Side-chain substitutions in a minibinder against CtsR

The target was CtsR, a transcriptional regulator from bacteria of the family Syntrophomonadaceae, and the sequence used may represent only one domain of the protein. The binding site lay mostly on helices toward its C-terminal end, where leucines and isoleucines formed a hydrophobic surface among charged and polar neighbours.

Target sequence: MKRSLADRIEQYIKVLIERSGNNQIEIQRSELSETFNCVPSQVSYVLGTRFTEKEGYYIESRRGGKGFVRITHFIKAEEQDIDIKELIHNIEKLLVEELLTEKEAELIKHIAVYILKDQDQETKNKLTRNLIEGIEGYCKHNFKKQK

The starting design was a 66-residue minibinder that met this surface with two helices and an N-terminal loop.

Starting sequence: SPYTKREIVYALQVFTEITGAAIANLERDLAAESDGRKRADLRSQIRALTSAANRLTRVREAVAAQ

All structures and binding effects described here, however plausible, were computed and not measured. Each trial made one substitution in the parent, meaning the best design up to that point, and was judged against it.

Trial 1 made the substitution R55Q in the binder's second helix, where Arg55 had no consistent contact with the target. The predicted effect was strongly negative. The variant could not be placed reliably on CtsR, a result that the contacts did not explain.

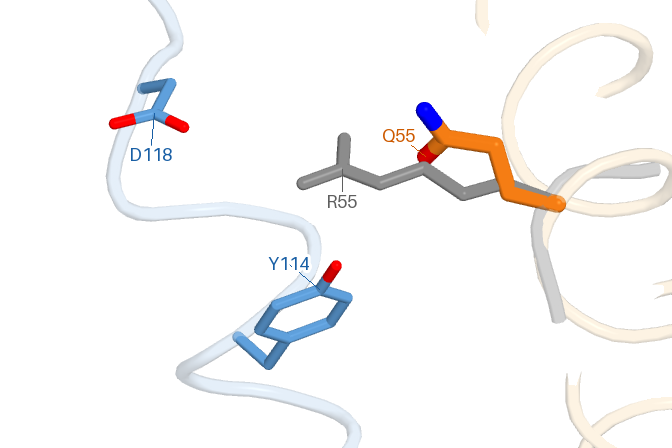
R55Q is overlaid on the parent's pose near target Tyr114 and Asp118, with the old side chain in gray, the new one in orange and target residues in blue. Throughout, dashed lines are the polar contacts of just the one model drawn; some don't hold up in repeat predictions, and the text doesn't count them.

Trial 2 tested E7D in the first helix. The binder's Glu7 lay against target Lys103 and formed a salt bridge with it. This substitution had a negative predicted effect. Asp7 only grazed target Lys103 and Leu107. Aspartate keeps the charge but is one methylene shorter, so it probably could not reach far enough to preserve the ion pair.

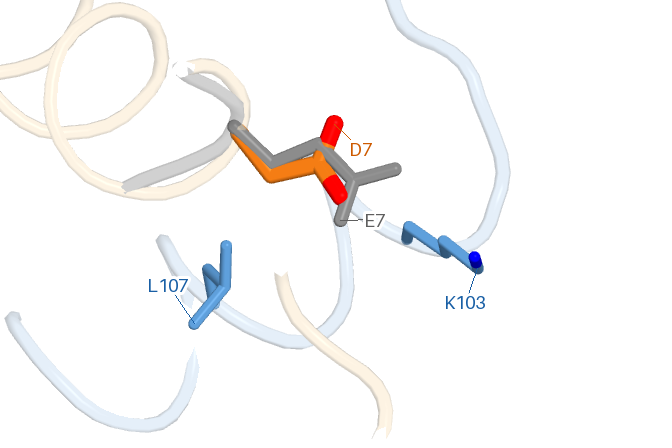
E7D is shown with target Lys103 and Leu107, the parent overlaid on the variant's pose.

In trial 3, A21G removed the methyl group of Ala21, which rested on target Gly134 from the binder's first helix. The predicted effect was large and negative, and no dependable bound arrangement emerged. Glycine is a poor helix former, and placing it opposite another glycine may also have left a gap between the helices.

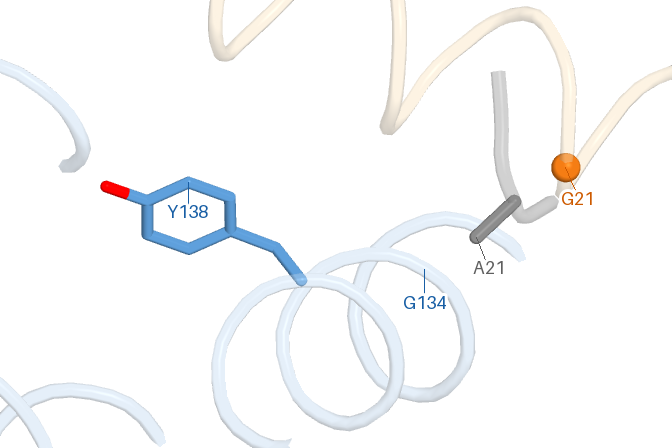
A21G appears beside target Gly134 and Tyr138.

Trial 4 made E17Y one turn earlier, where the binder's Glu17 lay against target Tyr138. The prediction was strongly negative, with no trustworthy model of the complex. Aromatic rings often pair well, but a rigid tyrosine may not have fitted where the flexible glutamate did.

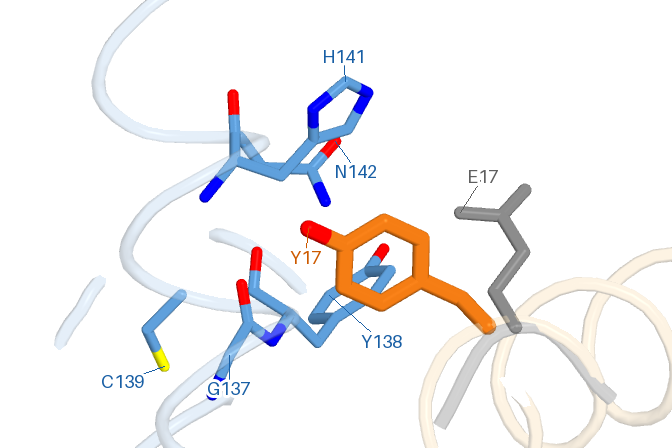
E17Y is superimposed on the parent's pose near target Tyr138, His141 and Asn142.

Trial 5 introduced Y10R in the first helix, replacing a tyrosine that leaned on target Glu104. The predicted effect was positive. Arg10 kept that contact, formed a salt bridge with Glu104 and hydrogen-bonded to the backbone of target Leu99 in a nearby loop. The backbone of the binder's Pro2 also gained a hydrogen bond to target Lys103. Arginine likely suited this spot because its long, positively charged side chain can serve a carboxylate and a backbone carbonyl at once. The Y10R variant became the parent.

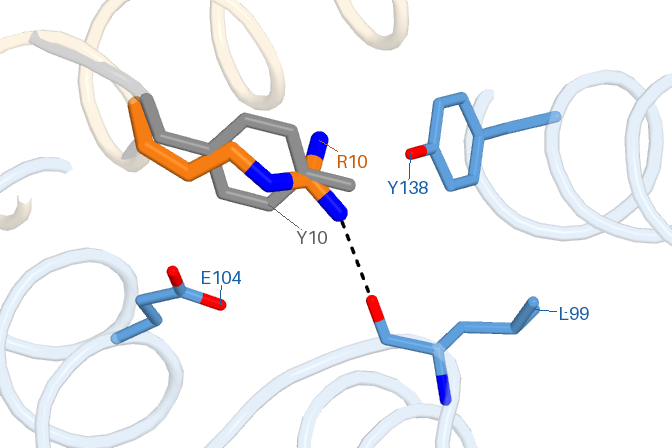
Y10R is shown with target Leu99, Glu104 and Tyr138, the earlier binder overlaid on the variant's pose.

Trial 6 placed L26P late in the first helix, where Leu26 touched target Asn130. The predicted effect was essentially neutral, so the substitution was not kept. Pro26 still touched Asn130. Elsewhere, binder Ala22 reached target Leu131, binder Asn25 hydrogen-bonded to target Glu133, and binder Asp41 settled against target Lys126. Proline usually strains a helix, and these added contacts may have offset that cost.

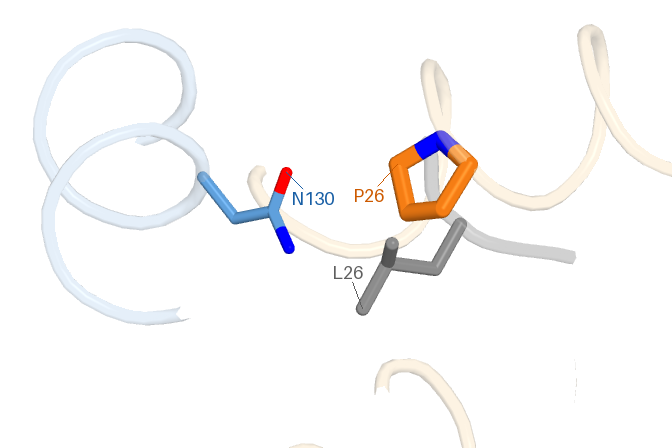
L26P is drawn next to target Asn130.

Trial 7 was A22M, at a first-helix alanine that sat against target Asn130. Its predicted effect was sharply negative. The binder no longer took up a well-defined position on the target, perhaps because methionine needed more room than the closely approaching helices allowed.

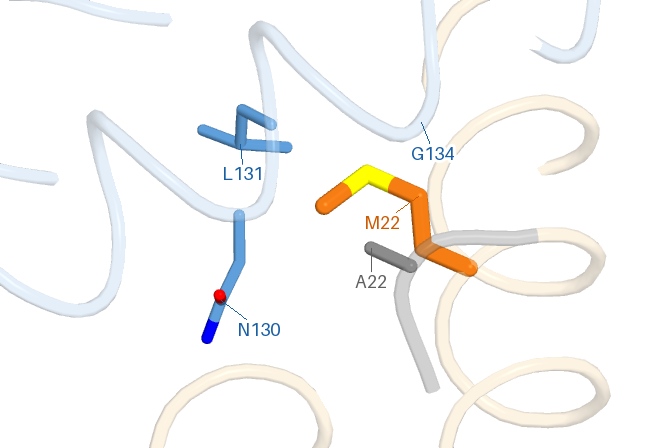
A22M appears with target Asn130, Leu131 and Gly134.

Trial 8 made P2Y in the binder's N-terminal loop, where the backbone of Pro2 hydrogen-bonded to target Lys103. The prediction was about unchanged, and the parent kept its proline. Tyr2 retained the hydrogen bond and added a contact with target Asn22. A bond made through the backbone can survive a change of side chain, which probably explains the tolerance.

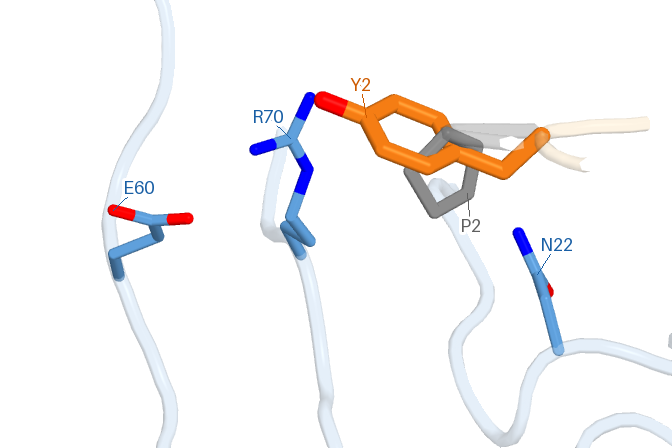
P2Y is shown with target Asn22, Glu60 and Arg70.

In trial 9, A11M lengthened a first-helix alanine that rested on target Leu107. The predicted effect was strongly negative. Met11 touched target Glu104, Leu107, Ile108 and Ile111, but the binder shifted. Its Glu7 gained a salt bridge to target Lys103 and its Ile8 met target Asn22, while its Tyr3 lost a hydrogen bond to target Glu106. Binder Arg10 lost both its hydrogen bond to target Leu99 and its packing against Glu104. The larger side chain seems to have acted as a wedge, gaining contacts at its neighbours' expense.

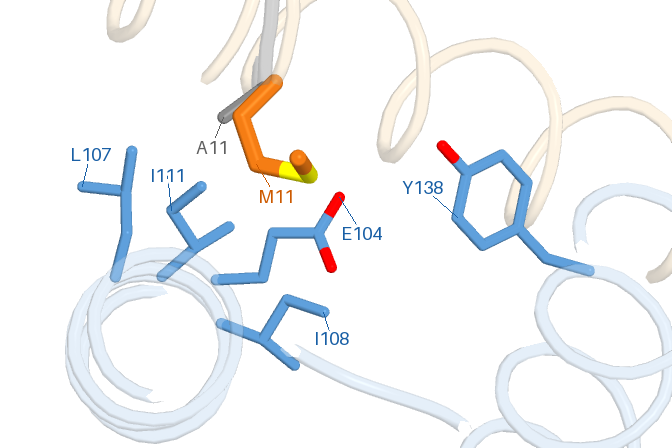
A11M is shown among target Glu104, Leu107, Ile108 and Ile111, with the parent overlaid on the variant's pose.

Trial 10 repeated E7D, now in the parent carrying Arg10, where binder Glu7 touched target Lys103 without a salt bridge. The predicted effect was roughly neutral, and Glu7 stayed. Asp7 still touched Lys103, although binder Arg10 lost its hydrogen bond to target Leu99. Shortening the acid may have cost less than in trial 2 because this parent had no ion pair there to lose.

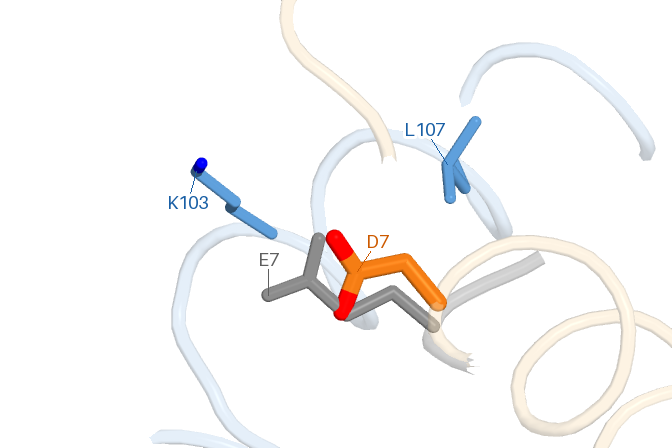
E7D is drawn beside target Lys103 and Leu107.

Trial 11 tested A22T, again replacing the binder alanine next to target Asn130. The prediction came out negative. Thr22 contacted target Asn130 and Leu131, while binder Arg10 lost its salt bridge to target Glu104. Threonine is bulkier than alanine and branches close to the backbone, so it may have disturbed the seating of the helix enough to be felt several turns away.

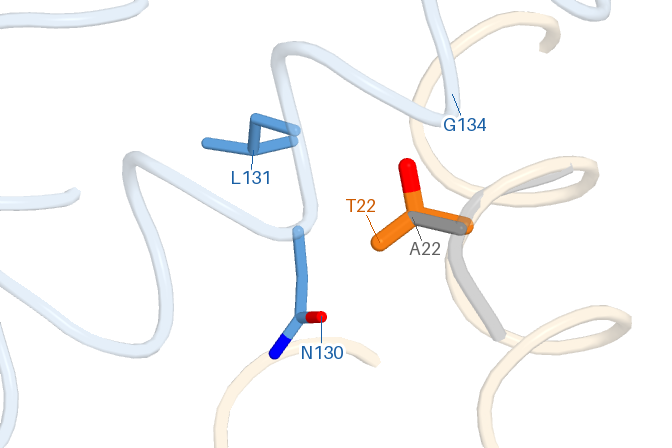
A22T is shown with target Asn130, Leu131 and Gly134.

Trial 12 made R10A, trimming the binder arginine that paired with target Glu104 and bonded to the backbone of target Leu99. A large negative effect was predicted. Ala10 only brushed Glu104, and binder Glu7 traded its packing against target Lys103 for a salt bridge. Together with trial 5, this suggested that position 10 benefited from both reach and positive charge: tyrosine offered only reach, and alanine neither.

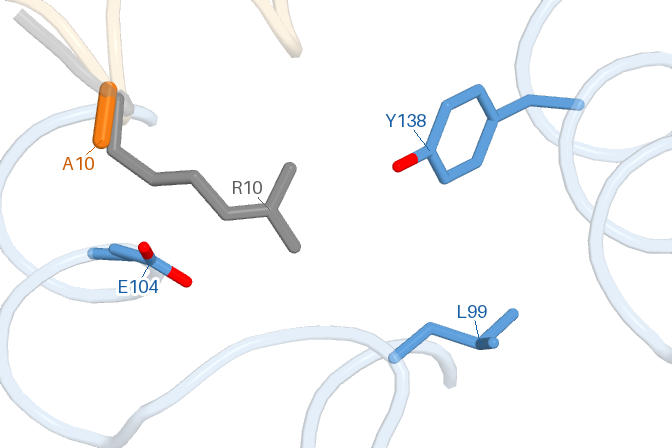
R10A appears with target Leu99, Glu104 and Tyr138.

Trial 13 was I18V in the middle of the first helix, where Ile18 nestled against target Gly134, Ile135 and Tyr138. The predicted effect was strongly negative. Val18 touched the same residues, so the contacts alone did not account for the drop. Being one carbon smaller, valine may have filled the space less completely.

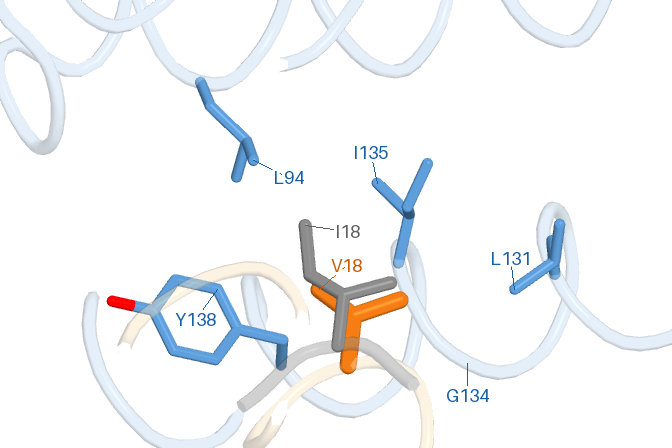
I18V is shown among target Leu94, Leu131, Gly134, Ile135 and Tyr138.

In trial 14, A52R replaced a second-helix alanine that touched target Ile115. The predicted effect was close to neutral, leaving the parent as it was. Arg52 kept the contact and hydrogen-bonded to the backbone of Ile115 and to target Gln119. Binder Leu49 gained contact with target Asn130, while binder Ala48 lost it with target Leu127. The new bonds may only have repaid the cost of restraining a flexible, well-hydrated side chain.

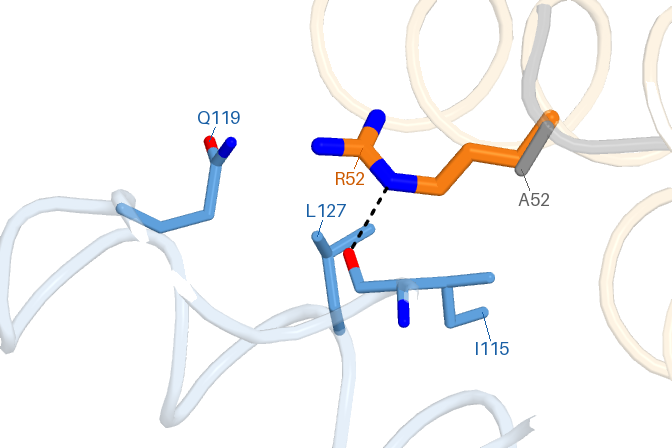
A52R is drawn with target Ile115, Gln119 and Leu127.

Trial 15 made F15W in the first helix. The binder's Phe15 sat among target Ile108, Ile111, Ala112, Ile115 and Leu131. Here the predicted effect was negative. Trp15 kept all those partners and added a hydrogen bond to the backbone of Ile108, and binder Leu49 picked up target Asn130. The contacts showed no obvious loss, but this hydrophobic pocket may have matched a phenyl ring better than the larger, more polar indole.

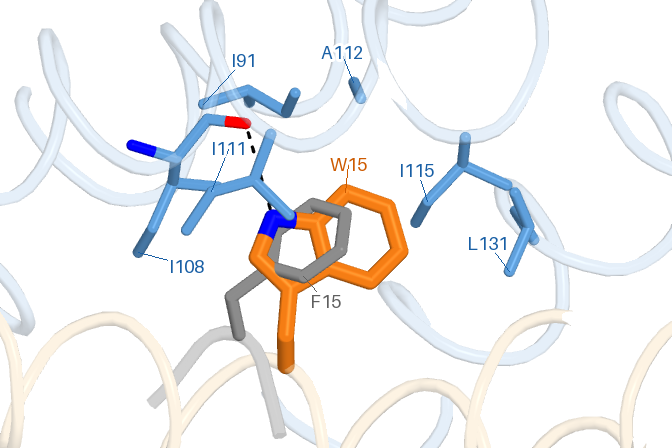
F15W appears among target Ile108, Ile111, Ala112, Ile115 and Leu131.

Trial 16 introduced A22H at the binder alanine facing target Asn130. The predicted effect was heavily negative. His22 hydrogen-bonded to Asn130 and pressed against it and target Glu133 and Gly134. Binder Glu7 gained a salt bridge to target Lys103, and binder Ser44 a hydrogen bond to target Lys126. However, the binder lost the hydrogen bonds from Pro2 to target Lys103 and from Arg10 to target Leu99, and its Ala21 left Gly134. With methionine, threonine and histidine all ranking below alanine, limited space was the simplest reading.

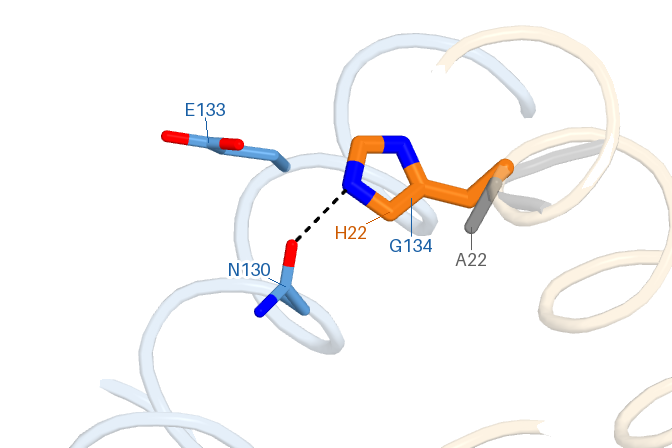
A22H is shown with target Asn130, Glu133 and Gly134, the parent overlaid on the variant's pose.

Trial 17 tested A11L, at the binder alanine lying on target Leu107. The prediction was strongly negative, and the variant had no reliable placement. Leucine is chemically suited to a hydrophobic surface, so, as with methionine, the likely problem was size.

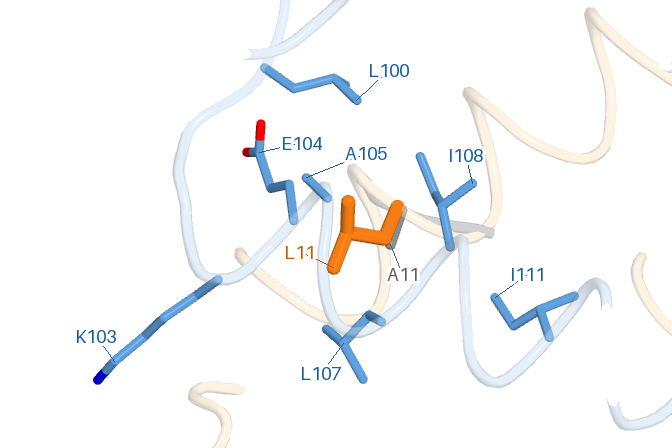
A11L is superimposed on the parent's pose near target Glu104, Leu107, Ile108 and Ile111.

Trial 18 made A21F, at the binder alanine lying on target Gly134. This substitution had a positive predicted effect. Phe21 kept that contact and extended across target Gly137, Tyr138 and His141, and binder Leu49 gained contact with target Asn130. Because glycines have no side chains, they probably left a shallow platform on the target helix that a flat ring could cover, with aromatic neighbours alongside. This variant, carrying both Y10R and A21F, became the parent.

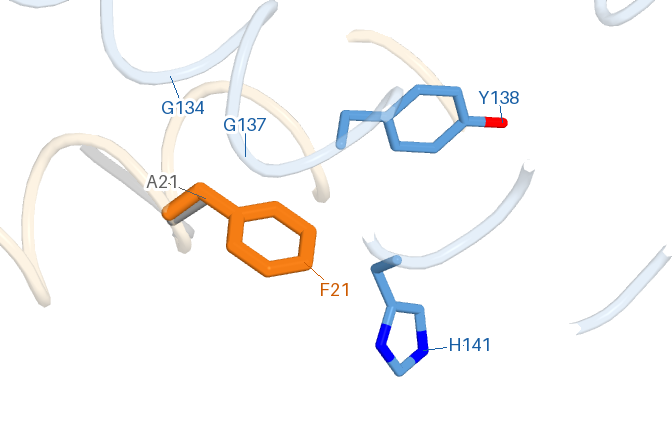
A21F is shown with target Gly134, Gly137, Tyr138 and His141, the earlier binder overlaid on the variant's pose.

Trial 19 repeated A11L in the new parent, whose Ala11 still rested on target Leu107. Once more the predicted effect was large and negative. This time Leu11 could be modelled against target Glu104, Leu107 and Ile108. Binder Tyr3 exchanged its hydrogen bond to target Glu106 for one to the backbone of target Lys103, binder Glu7 swapped packing for a salt bridge with that lysine, and binder Arg10 no longer lay against Glu104. Phe21 apparently could not make up for crowding at position 11.

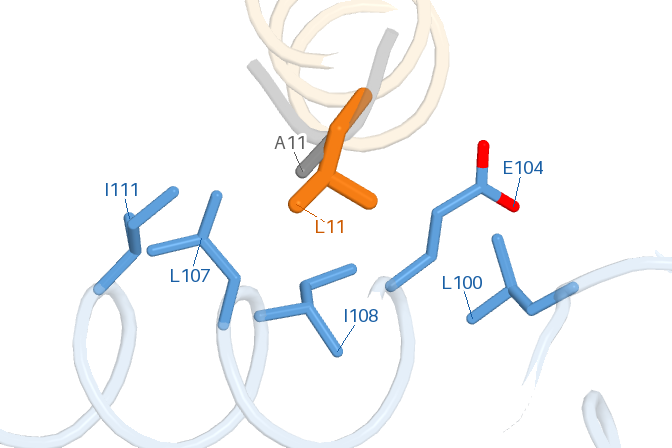
A11L is drawn among target Leu100, Glu104, Leu107, Ile108 and Ile111.

The best design overall was the one from trial 18, with Y10R and A21F. It ranked far above the starting design, and its interface was predicted with confidence.

Final sequence: SPYTKREIVRALQVFTEITGFAIANLERDLAAESDGRKRADLRSQIRALTSAANRLTRVREAVAAQ

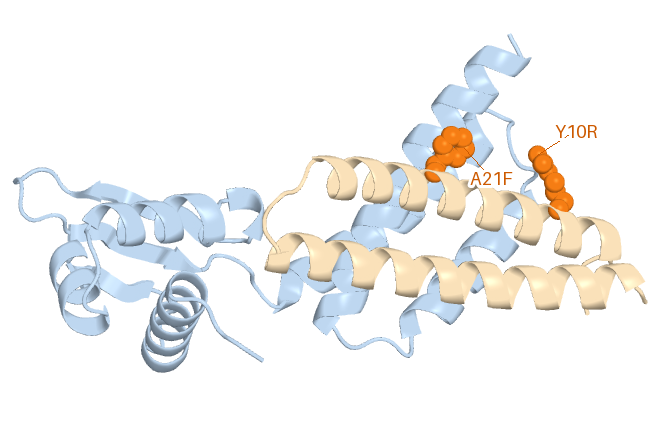
The whole final complex is shown with the target in pale blue, the binder in pale orange and the substituted side chains Arg10 and Phe21 as orange spheres.

Against this target, the predictions favored a binder whose first helix laid closely fitted hydrophobic side chains into the site. Phenylalanine was preferred to tryptophan at position 15, in the pocket around target Ile108 and Ile111, and isoleucine to valine at position 18, beside target Ile135. Binder Leu12, Val14, Leu49 and Leu56 extended the modelled hydrophobic contact, and binder Asp41 and Gln45 met target Lys126 and Asn130, though none of these was varied. On either side of the core, the predictions favored a long, positive side chain at position 10, facing target Glu104 and the Leu99 backbone, and an aromatic ring at position 21, over target Gly134 and Gly137.

They also favored keeping alanine at binder positions 11 and 22, where every larger residue tried did worse, even when it made additional contacts. Glycine at 21, tyrosine at 17 and glutamine at 55 were strongly disfavored, and glutamate was the safer acid at 7. Positions 2, 26 and 52 each tolerated the one substitution tried, with no predicted gain.